Interviewer: The target is a VOC domain-containing protein from Actinomycetes, and the sequence may be one domain of it: MSPNALWLPYQVSDVDSAVRYFTDHIGLSQVDEWRRDGEHGAVLRVADGAYLEFVSPQMGSQPETVVPLAFELSSVREVDELFIRWSPSDEDIVHRPHTYPRGHYGFELRGGPAGAHVMVWSES
The starting binder is a nanobody, numbered straight along its chain: DVQLVESGGGSVQAGGSLRLSCAASGRKFILIFSAWFRQAPGKEREFVVAIKGSNGSTSYADSVKGRFTISVDNAKDTVYLQMNSLKPEDTAVYYCAALVRLLDTGRPYVYWGLGTQVTVSS

This is the structural model for those sequences.
């Protein structure tokens, strides 16, 4: 038996900025949004059964551990083209495009929503 | 459309220098970002250097920092890679790439050159 989906909920102070980060840079689609009872939320679809959810903090909420995100692309060329389209400033680059010892190719940026690191990679 | 053509490759002995050019022609554009990548036979492609069109900020791979310098001549729509203190491990095909915004549509596109060979003998 396998789960139908994985949902990753993130608390962010600015839901619109978090959404734009992934729609502008990764090209994800927003599939839901709500504004209710002082809460703002949005859902992005990453792939079939994979979702990012951004929700504004609730009164009295506590900081949560932020999980880094790794997006798999189909090829080395797509990784390089995404890096070029992203055009990151040097200060945001944790790792430039390179081959990791285990053979995958990718790059890593800091400064994603809630401070998350974002990795983009492919099998090489 | 926009075409990128690399030139300036060739053979040189270790310690020597080469200057690669990546000249753009075709439709008019604003350069947003440009980068050089390289690939040696039997190895994966690797990043070498990038430059932002907006402010000239650069990013270099550690293996080339201090030896390679990227620059842009906007009047000629050409990106240069000055390679000094060359080592045999720099032997590769060098590819330039550019993210441009086309002036007539306002839309951004990525273009790649076909590559130029650099060979450094010991």
């Amino acid at each position: 038996m396998s789960p139908n989906a994985l949902w990753l909920p993130y608390q962010v102070s600015d839901v619109d900025s978090a959404v734009r980060y992934f729609t502008d840079h990764i090209g994800l689609s927003q599939v839901d949004e709500w504004r209710r009872d002082g809460e703002h939320g949005a859902v992005l679809r990453v792939a079939d059964g994979a979702y990012l959810e951004f929700v504004s903090p609730q009164m009295g909420s506590q900081p949560e551990t932020v999980v880094p995100l790794a997006f798999e692309l189909s090829s080395v060329r797509e990784v390089d083209e995404l890096f070029i389209r992203w055009s990151p400033s040097d200060e945001d680059i944790v790792h430039r495009p390179h081959t990791y010892p285990r053979g995958h190719y990718g790059f890593e940026l800091r400064g994603g929503p809630a401070g998350a690191h974002v990795m983009v990679w492919s099998e090489s | 459309d926009v075409q990128l053509v690399e030139s300036g490759g060739g053979s040189v002995q270790a310690g020597g220098s080469l200057r690669l050019s990546c000249a753009a022609s075709g439709r008019k554009f604003i350069l947003i970002f440009s980068a050089w990548f390289r690939q040696a036979p039997g190895k994966e492609r690797e990043f070498v250097v990038a430059i932002k069109g907006s402010n000239g900020s650069t990013s270099y791979a550690d293996s080339v920092k201090g030896r390679f310098t990227i620059s842009v001549d906007n009047a000629k729509d050409t990106v240069y890679l000055q390679m000094n203190s060359l080592k045999p491990e720099d032997t590769a095909v060098y590819y330039c790439a550019a993210l441009v915004r086309l002036l007539d549509t306002g839309r951004p596109y990525v273009y790649w050159g076909l590559g130029t060979q650099v060979t450094v003998s010991s």
Structures and binding changes alike come from a computational model that scores predicted interfaces, and none of it is measured. The first trial puts lysine in place of both Thr58 and Ser59, neighbours in the binder's CDR2. Thr58 only grazes the target's Asp90, while Ser59 hydrogen-bonds to the target's Asp90 and Arg96. Is the double-lysine variant predicted to be the better binder?

Designer: No, it is predicted to be far worse, so the starting design remains the running best. The model finds no placement it trusts, so there are no new contacts to read. A plausible reason is that small, neutral Ser59 suits both a negative and a positive neighbour, whereas lysine shares its charge with Arg96.

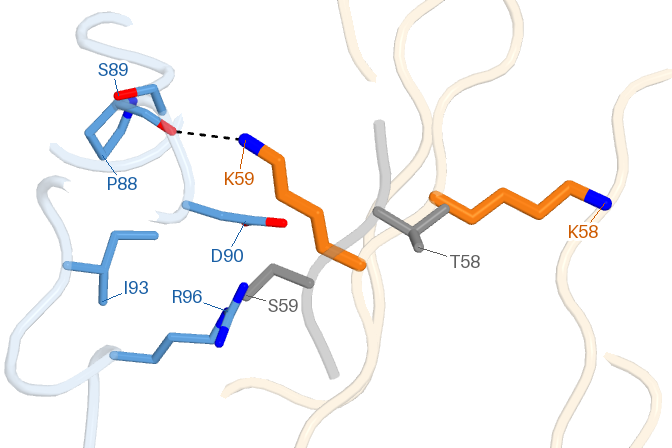
Lysine in place of Thr58 and Ser59, with old side chains gray, new ones orange and the target's Asp90 and Arg96 among the residues in blue. Throughout, dashed lines are the polar contacts of just the one model drawn; the description keeps to bonds found in a majority of the models.

Interviewer: The next trial puts aspartate in place of Ser59 and threonine in place of Leu99. Leu99 sits in CDR3 and packs against the target's Ile84 and Arg85. Does this pair reduce the binder's predicted affinity?

Designer: Yes, by a large margin, and the running best is unchanged. Again the model has no reliable placement for either new residue. Aspartate probably repels Asp90, and threonine offers less greasy surface than leucine, but the trial cannot say which matters more.

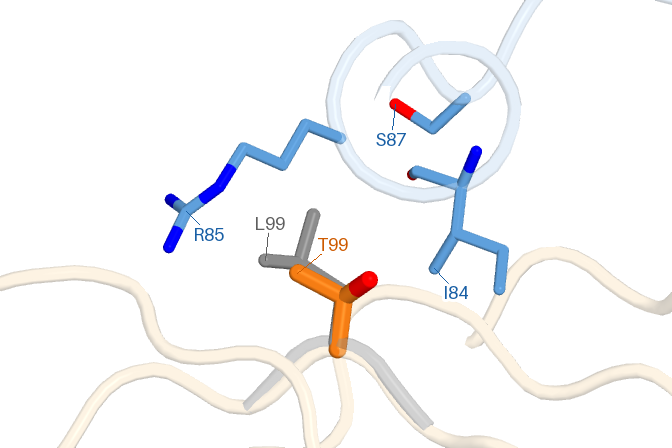
Threonine in place of Leu99, laid onto the earlier design's pose, near the target's Ile84, Arg85 and Ser87.

Interviewer: Now histidine in place of Leu99, together with aspartate in place of Pro108, another CDR3 residue, which lies lightly against Arg85. Does predicted binding rise?

Designer: Yes, it rises, and both replacements carry forward into a new running best. His99 still packs on Ile84 and Arg85, and adds hydrogen bonds to Ser87 and to the backbone of Arg85. Asp108 hydrogen-bonds to Arg85 through its own backbone. Histidine likely helps by being both flat enough to pack and polar, though the two replacements are not separated. Trp112 gives up contacts with Glu81 and Ile84 along the way.

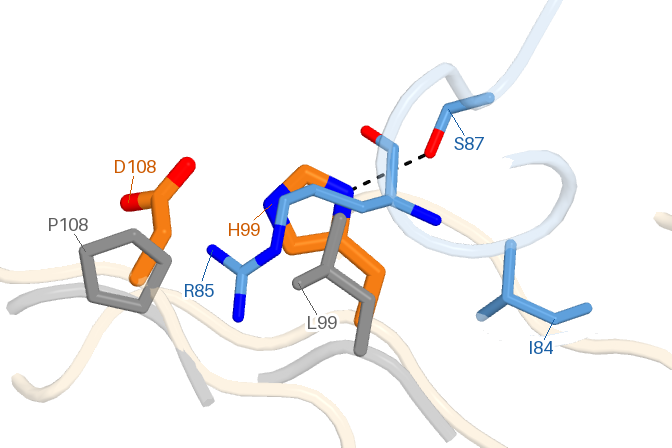
Histidine in place of Leu99 and aspartate in place of Pro108, near the target's Ile84, Arg85 and Ser87.

Interviewer: The next trial turns to CDR1, with isoleucine in place of Phe33, plus asparagine in place of Asp108. In the running best, Phe33 packs on the target's Phe83, Ile84, Ser87 and Pro88. What does this do to the predicted interaction?

Designer: It loosens it, so neither replacement is kept. Ile33 holds on to Ile84 and Ser87 but loses Phe83 and Pro88, and Asn108 makes no lasting contact. Lys52 in CDR2 also loses its hydrogen bond to the backbone of Ser87. The smaller side chain at 33 may account for part of the lost packing.

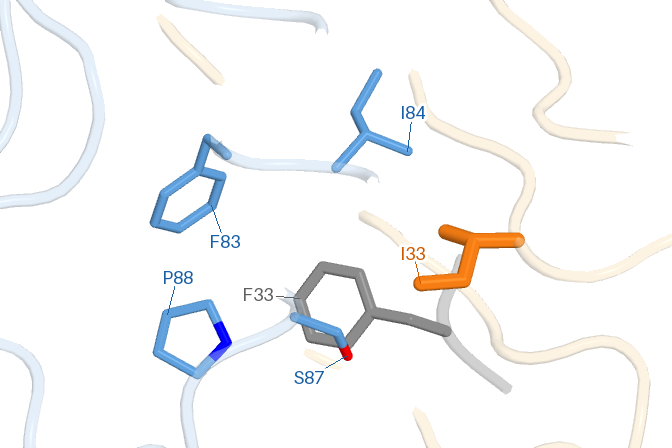
Isoleucine in place of Phe33, near the target's Phe83, Ile84, Ser87 and Pro88.

Interviewer: What about tyrosine in place of Phe33, with lysine in place of Asp108? Phe33 has the same four neighbours, and Asp108 still has its backbone bond to Arg85. Does the pair reduce predicted binding?

Designer: Yes, it reduces it, and the running best stands. Tyr33 keeps all four of the phenylalanine's contacts, but Lys108 loses the one to Arg85. That loss is a reasonable suspect, since asparagine at 108 showed it too, yet position 33 changed both times.

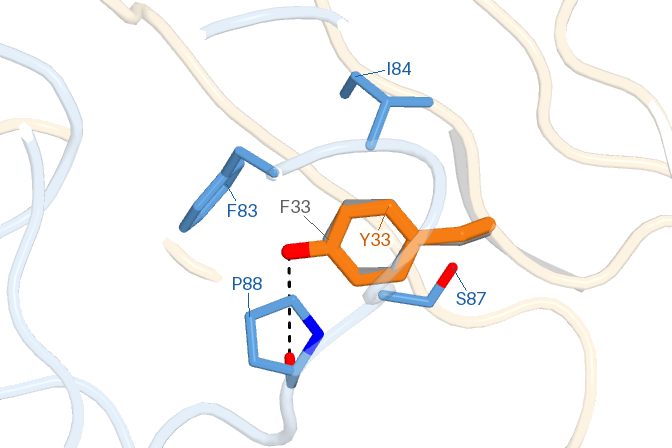
Tyrosine in place of Phe33, near the target's Phe83, Ile84, Ser87 and Pro88.

Interviewer: Next, tyrosine in place of Ile32 in CDR1 and histidine in place of Thr58 in CDR2. Ile32 lightly meets Ser87, and Thr58 lightly meets Asp90. Does the pair leave predicted affinity intact?

Designer: No, predicted affinity drops sharply, and both replacements are discarded. The model cannot place the variant with any confidence. The old contacts are too slight to explain so large a fall.

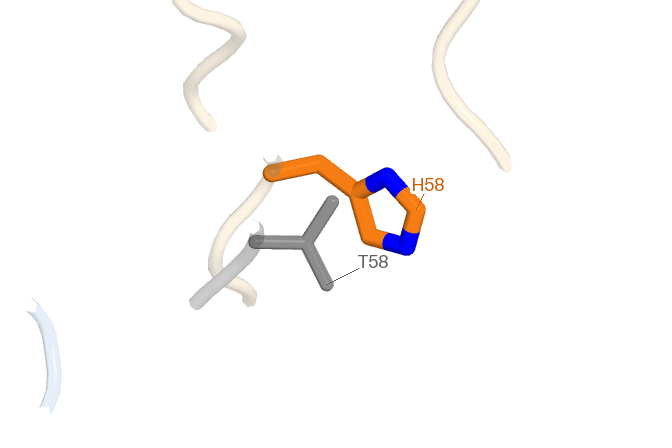
Histidine in place of Thr58, with no target residue close enough to be drawn.

Interviewer: This trial puts aspartate in place of Ala35 in CDR1 and arginine in place of Tyr109 in CDR3. Ala35 lies near Ile84, and Tyr109 brushes Arg85. Is this variant predicted to be the better binder?

Designer: No, it is predicted to be far worse, so the running best keeps Ala35 and Tyr109. No dependable contacts emerge for the new residues. A charged aspartate beside greasy Ile84 is one likely problem, but the arginine's share remains unknown.

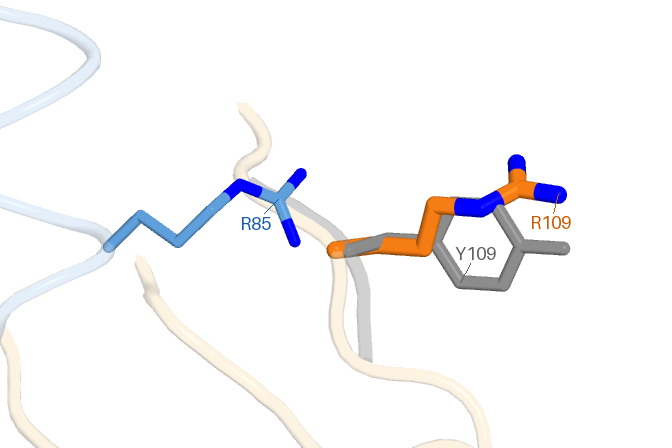
Arginine in place of Tyr109, laid onto the earlier design's pose, near the target's Arg85.

Interviewer: Now glutamate in place of Phe33 and valine in place of Lys52. Phe33 packs on Phe83, Ile84, Ser87 and Pro88, and the Lys52 side chain hydrogen-bonds to the backbone of Ser87. Does this reduce predicted affinity?

Designer: Yes, it cuts it heavily, and nothing carries forward. The model yields no pose worth trusting. Glutamate probably sits poorly against a greasy patch, and valine's side chain cannot form the hydrogen bond that lysine made.

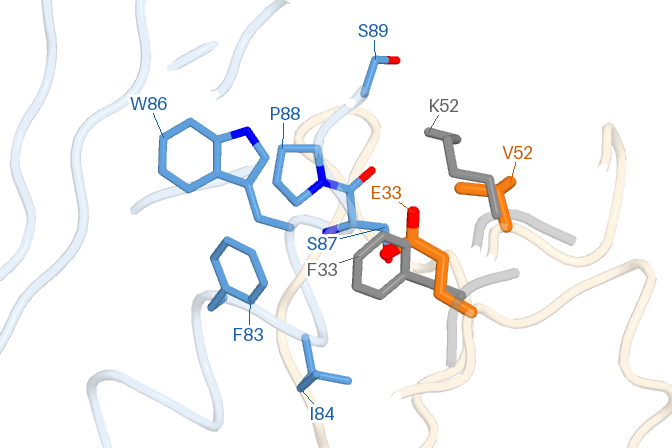
Glutamate in place of Phe33 and valine in place of Lys52, laid onto the earlier design's pose, near the target's Phe83, Ile84 and Ser87.

Interviewer: Next, arginine in place of Ser59 and serine in place of Ala97 in CDR3. Ser59 bonds to Asp90 and Arg96 and also packs on Asp90, while Ala97 packs on Ile84. Does predicted binding rise?

Designer: No, it falls a long way, and the running best is untouched. Neither new residue gets a confident placement. Arginine at 59 plausibly meets the same difficulty as lysine there, a positive charge facing Arg96, though the change at 97 may contribute.

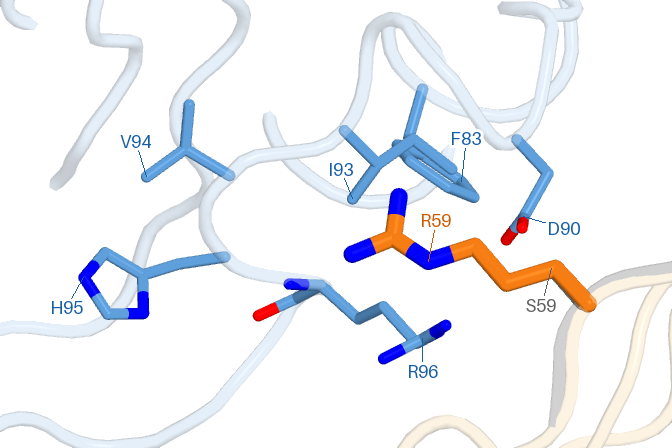
Arginine in place of Ser59, laid onto the earlier design's pose, near the target's Asp90 and Arg96.

Interviewer: This trial stays in CDR2, with serine in place of Lys52 and isoleucine in place of Thr58. Lys52 bonds to the backbone of Ser87, and Thr58 only skims Asp90. What happens to the predicted interaction?

Designer: It loosens, so both replacements are dropped. Ser52 has no steady contact, and Ile58 touches Asp90 as faintly as threonine did. Nearby, Ser59 loses its hydrogen bond to Asp90. Serine is probably too short to replace lysine's reach to Ser87.

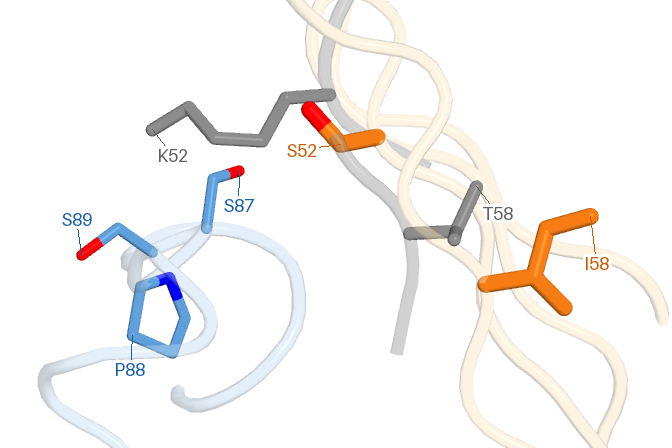
Serine in place of Lys52 and isoleucine in place of Thr58, near the target's Ser87, Pro88 and Ser89.

Interviewer: Now valine in place of Ala97 and arginine in place of Val110, both in CDR3. Ala97 packs on Ile84, and Val110 packs on Glu81, Ile84 and Arg85. Does the pair reduce predicted binding?

Designer: Yes, severely, and the running best holds its place. The model commits to no clear arrangement. Arginine at 110 likely trades a good greasy contact with Ile84 for a charge close to Arg85, but valine at 97 is not ruled out as a cause.

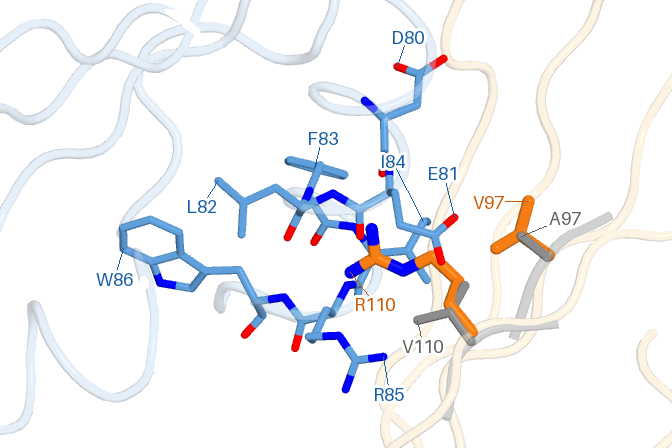
Arginine in place of Val110 and valine in place of Ala97, laid onto the earlier design's pose, near the target's Glu81, Ile84 and Arg85.

Interviewer: Next, lysine in place of Tyr109 and isoleucine in place of Val110. Tyr109 grazes Arg85, and Val110 has the same three neighbours as before. Does predicted affinity stay intact?

Designer: No, it increases, and both replacements join the running best. Lys109 still only grazes Arg85, and Ile110 keeps all three contacts. Framework residue Arg45 gains packing on Val76 and backbone hydrogen bonds to Thr99, while Phe33 keeps only Ile84. Isoleucine's extra greasy bulk may help, but the contacts do not settle which replacement matters.

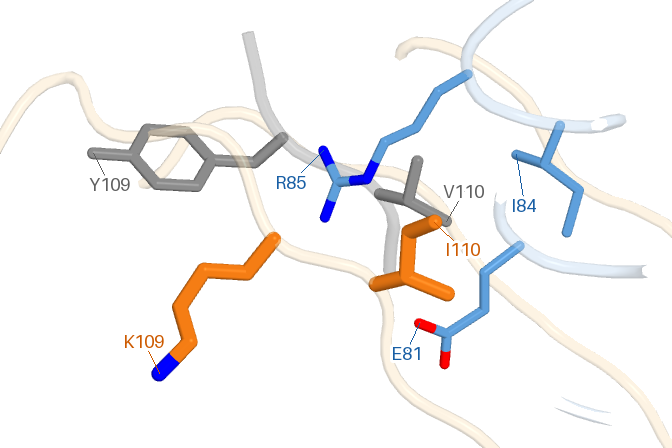
Isoleucine in place of Val110 and lysine in place of Tyr109, near the target's Glu81, Ile84 and Arg85.

Interviewer: A single replacement now: valine in place of His99, which packs on Ile84 and Arg85. Is the variant predicted to bind better?

Designer: No, it is predicted to be far worse, and His99 stays. The model loses its confident pose altogether. With nothing else changed, the fall belongs to this position. Valine is both smaller and less polar than histidine, which probably matters here.

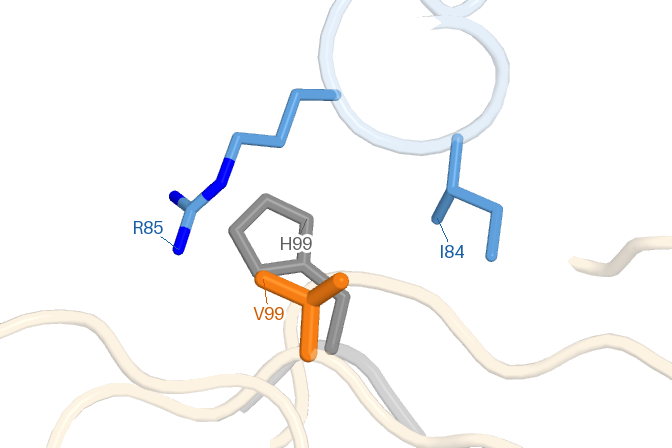
Valine in place of His99, near the target's Ile84 and Arg85.

Interviewer: This trial puts glutamate in place of Thr58, which now has no steady contact, and phenylalanine in place of Ile110, which packs on Glu81, Ile84 and Arg85. Does it reduce predicted affinity?

Designer: Yes, by a wide margin, so the running best does not change. Glu58 also lacks a steady contact. Phe110 keeps Glu81 and Ile84 but loses Arg85, and His99 loses Ile84. The bulkier ring may crowd its neighbours, though glutamate's part is unresolved.

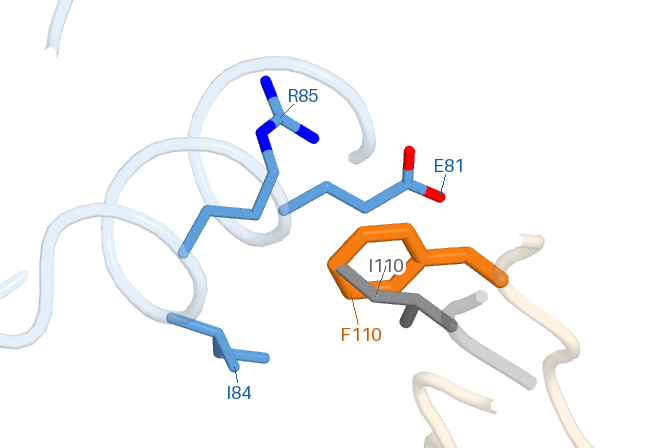
Phenylalanine in place of Ile110, near the target's Glu81, Ile84 and Arg85.

Interviewer: Now leucine in place of His99 and valine in place of Ile110, the residues the starting design had. Both old residues pack on Ile84 and Arg85, and Ile110 also on Glu81. Does predicted binding rise?

Designer: No, it falls, and His99 and Ile110 remain. Leu99 and Val110 reproduce every one of those contacts, and Phe33 even regains Ser87, so the contact pattern does not explain the loss. Leucine's lack of polarity is one possible factor.

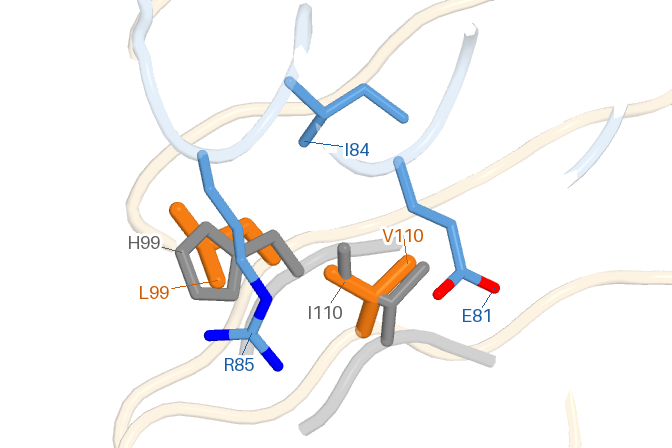
Leucine in place of His99 and valine in place of Ile110, near the target's Glu81, Ile84 and Arg85.

Interviewer: Next, tryptophan in place of Phe33, which packs on Ile84, and serine in place of Ala97, which lies lightly against the same residue. What does this do to the predicted interaction?

Designer: It loosens it greatly, and the running best is kept. No trustworthy contacts appear for either residue. Tryptophan may simply be too large for this spot, but the serine came with it.

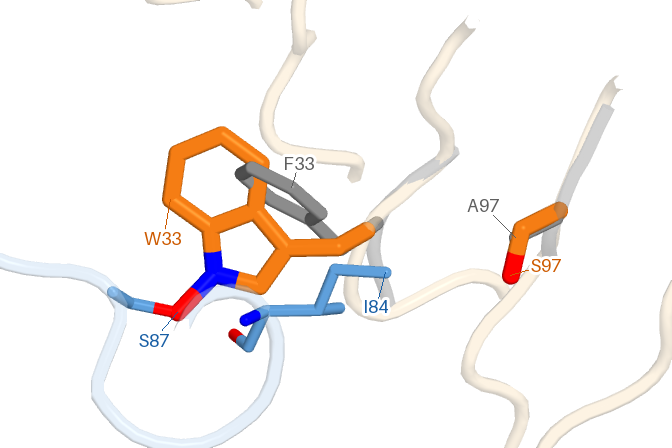
Tryptophan in place of Phe33 and serine in place of Ala97, near the target's Ile84 and Ser87.

Interviewer: This trial places two acids in CDR3: glutamate in place of His99 and aspartate in place of Ile110. The old pair packs on Ile84 and Arg85, with Ile110 also on Glu81. Does this reduce predicted binding?

Designer: Yes, drastically, and neither acid is retained. The model gives no firm placement. Acids could in principle attract Arg85, but they probably pack poorly on Ile84 and repel Glu81.

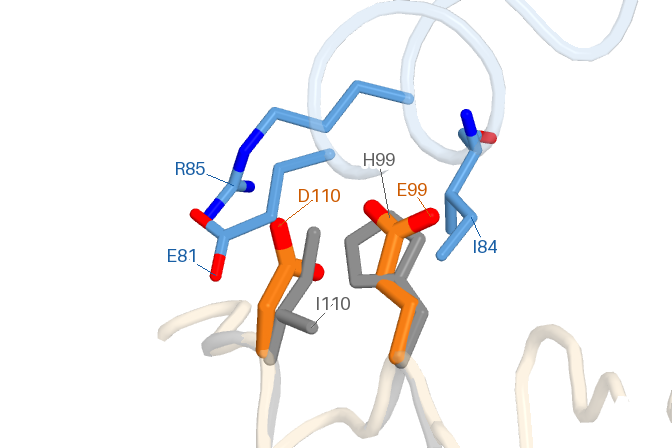
Aspartate in place of Ile110 and glutamate in place of His99, laid onto the earlier design's pose, near the target's Glu81, Ile84 and Arg85.

Interviewer: Another single replacement: threonine in place of Phe33, whose one remaining contact is Ile84. Does it leave predicted affinity intact?

Designer: No, affinity is predicted to increase, and threonine carries forward. Thr33 still packs on Ile84, Ala35 now does too, and the backbone of Tyr60 hydrogen-bonds to Arg96. The smaller side chain may make room for Ala35 to take part.

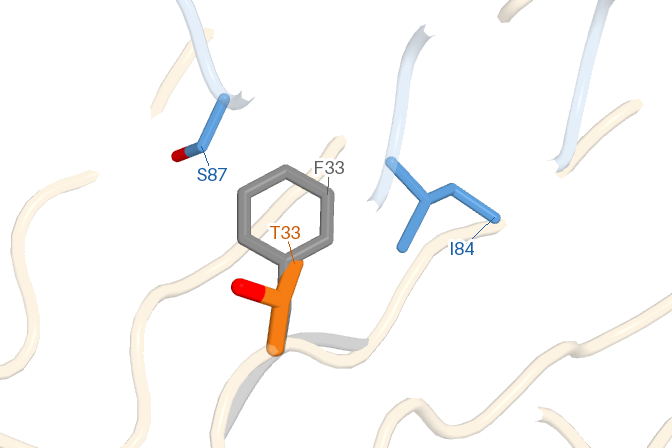
Threonine in place of Phe33, near the target's Ile84 and Ser87.

Interviewer: Where does the design end up?

Designer: This last variant is the overall best, predicted to be far better than the start. It carries Thr33, His99, Asp108, Lys109 and Ile110: DVQLVESGGGSVQAGGSLRLSCAASGRKFILITSAWFRQAPGKEREFVVAIKGSNGSTSYADSVKGRFTISVDNAKDTVYLQMNSLKPEDTAVYYCAAHVRLLDTGRDKIYWGLGTQVTVSS

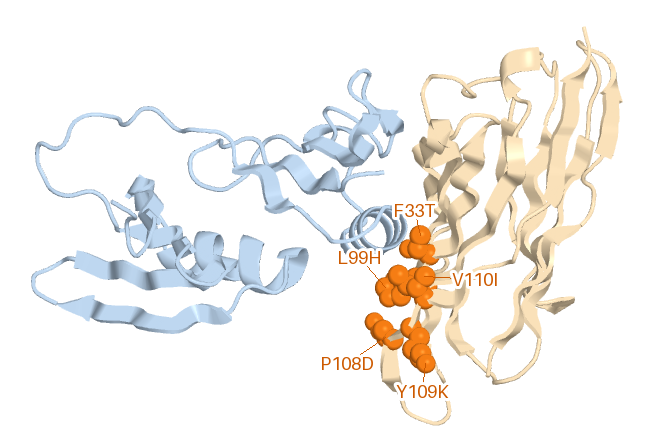
The whole final complex, with the target pale blue, the binder pale orange and the side chains that differ from the start as orange spheres.

Interviewer: So what does this target want from a binder?

Designer: The predictions favor a CDR3 that packs on Ile84 and Arg85. Position 99 favors histidine: valine alone is far worse, and leucine, threonine and glutamate all lose in pairs. Position 110 favors a mid-sized greasy side chain, isoleucine or valine; pairs bringing phenylalanine, arginine or aspartate there fare far worse.

At 59, the favored choice is a small, neutral, polar serine between Asp90 and Arg96. Lysine, arginine and aspartate all sit in heavily losing pairs, so a charge there looks risky. At 33, threonine beats phenylalanine on its own, whereas isoleucine, tyrosine, glutamate and tryptophan appear only in losing pairs.

Other lessons are softer. Replacing Lys52 or Ala97 never helps, but always comes with a second change. Lysine at 109 belongs to a winning pair and arginine to a losing one, so charge alone does not decide that position. Framework residues also carry much of the modelled interface: Arg45 forms a salt bridge with Asp80, Phe37 and Phe47 pack on Pro97, and Trp112 hydrogen-bonds to Glu81. None of these is ever replaced, so keeping them is a sensible precaution rather than a tested rule.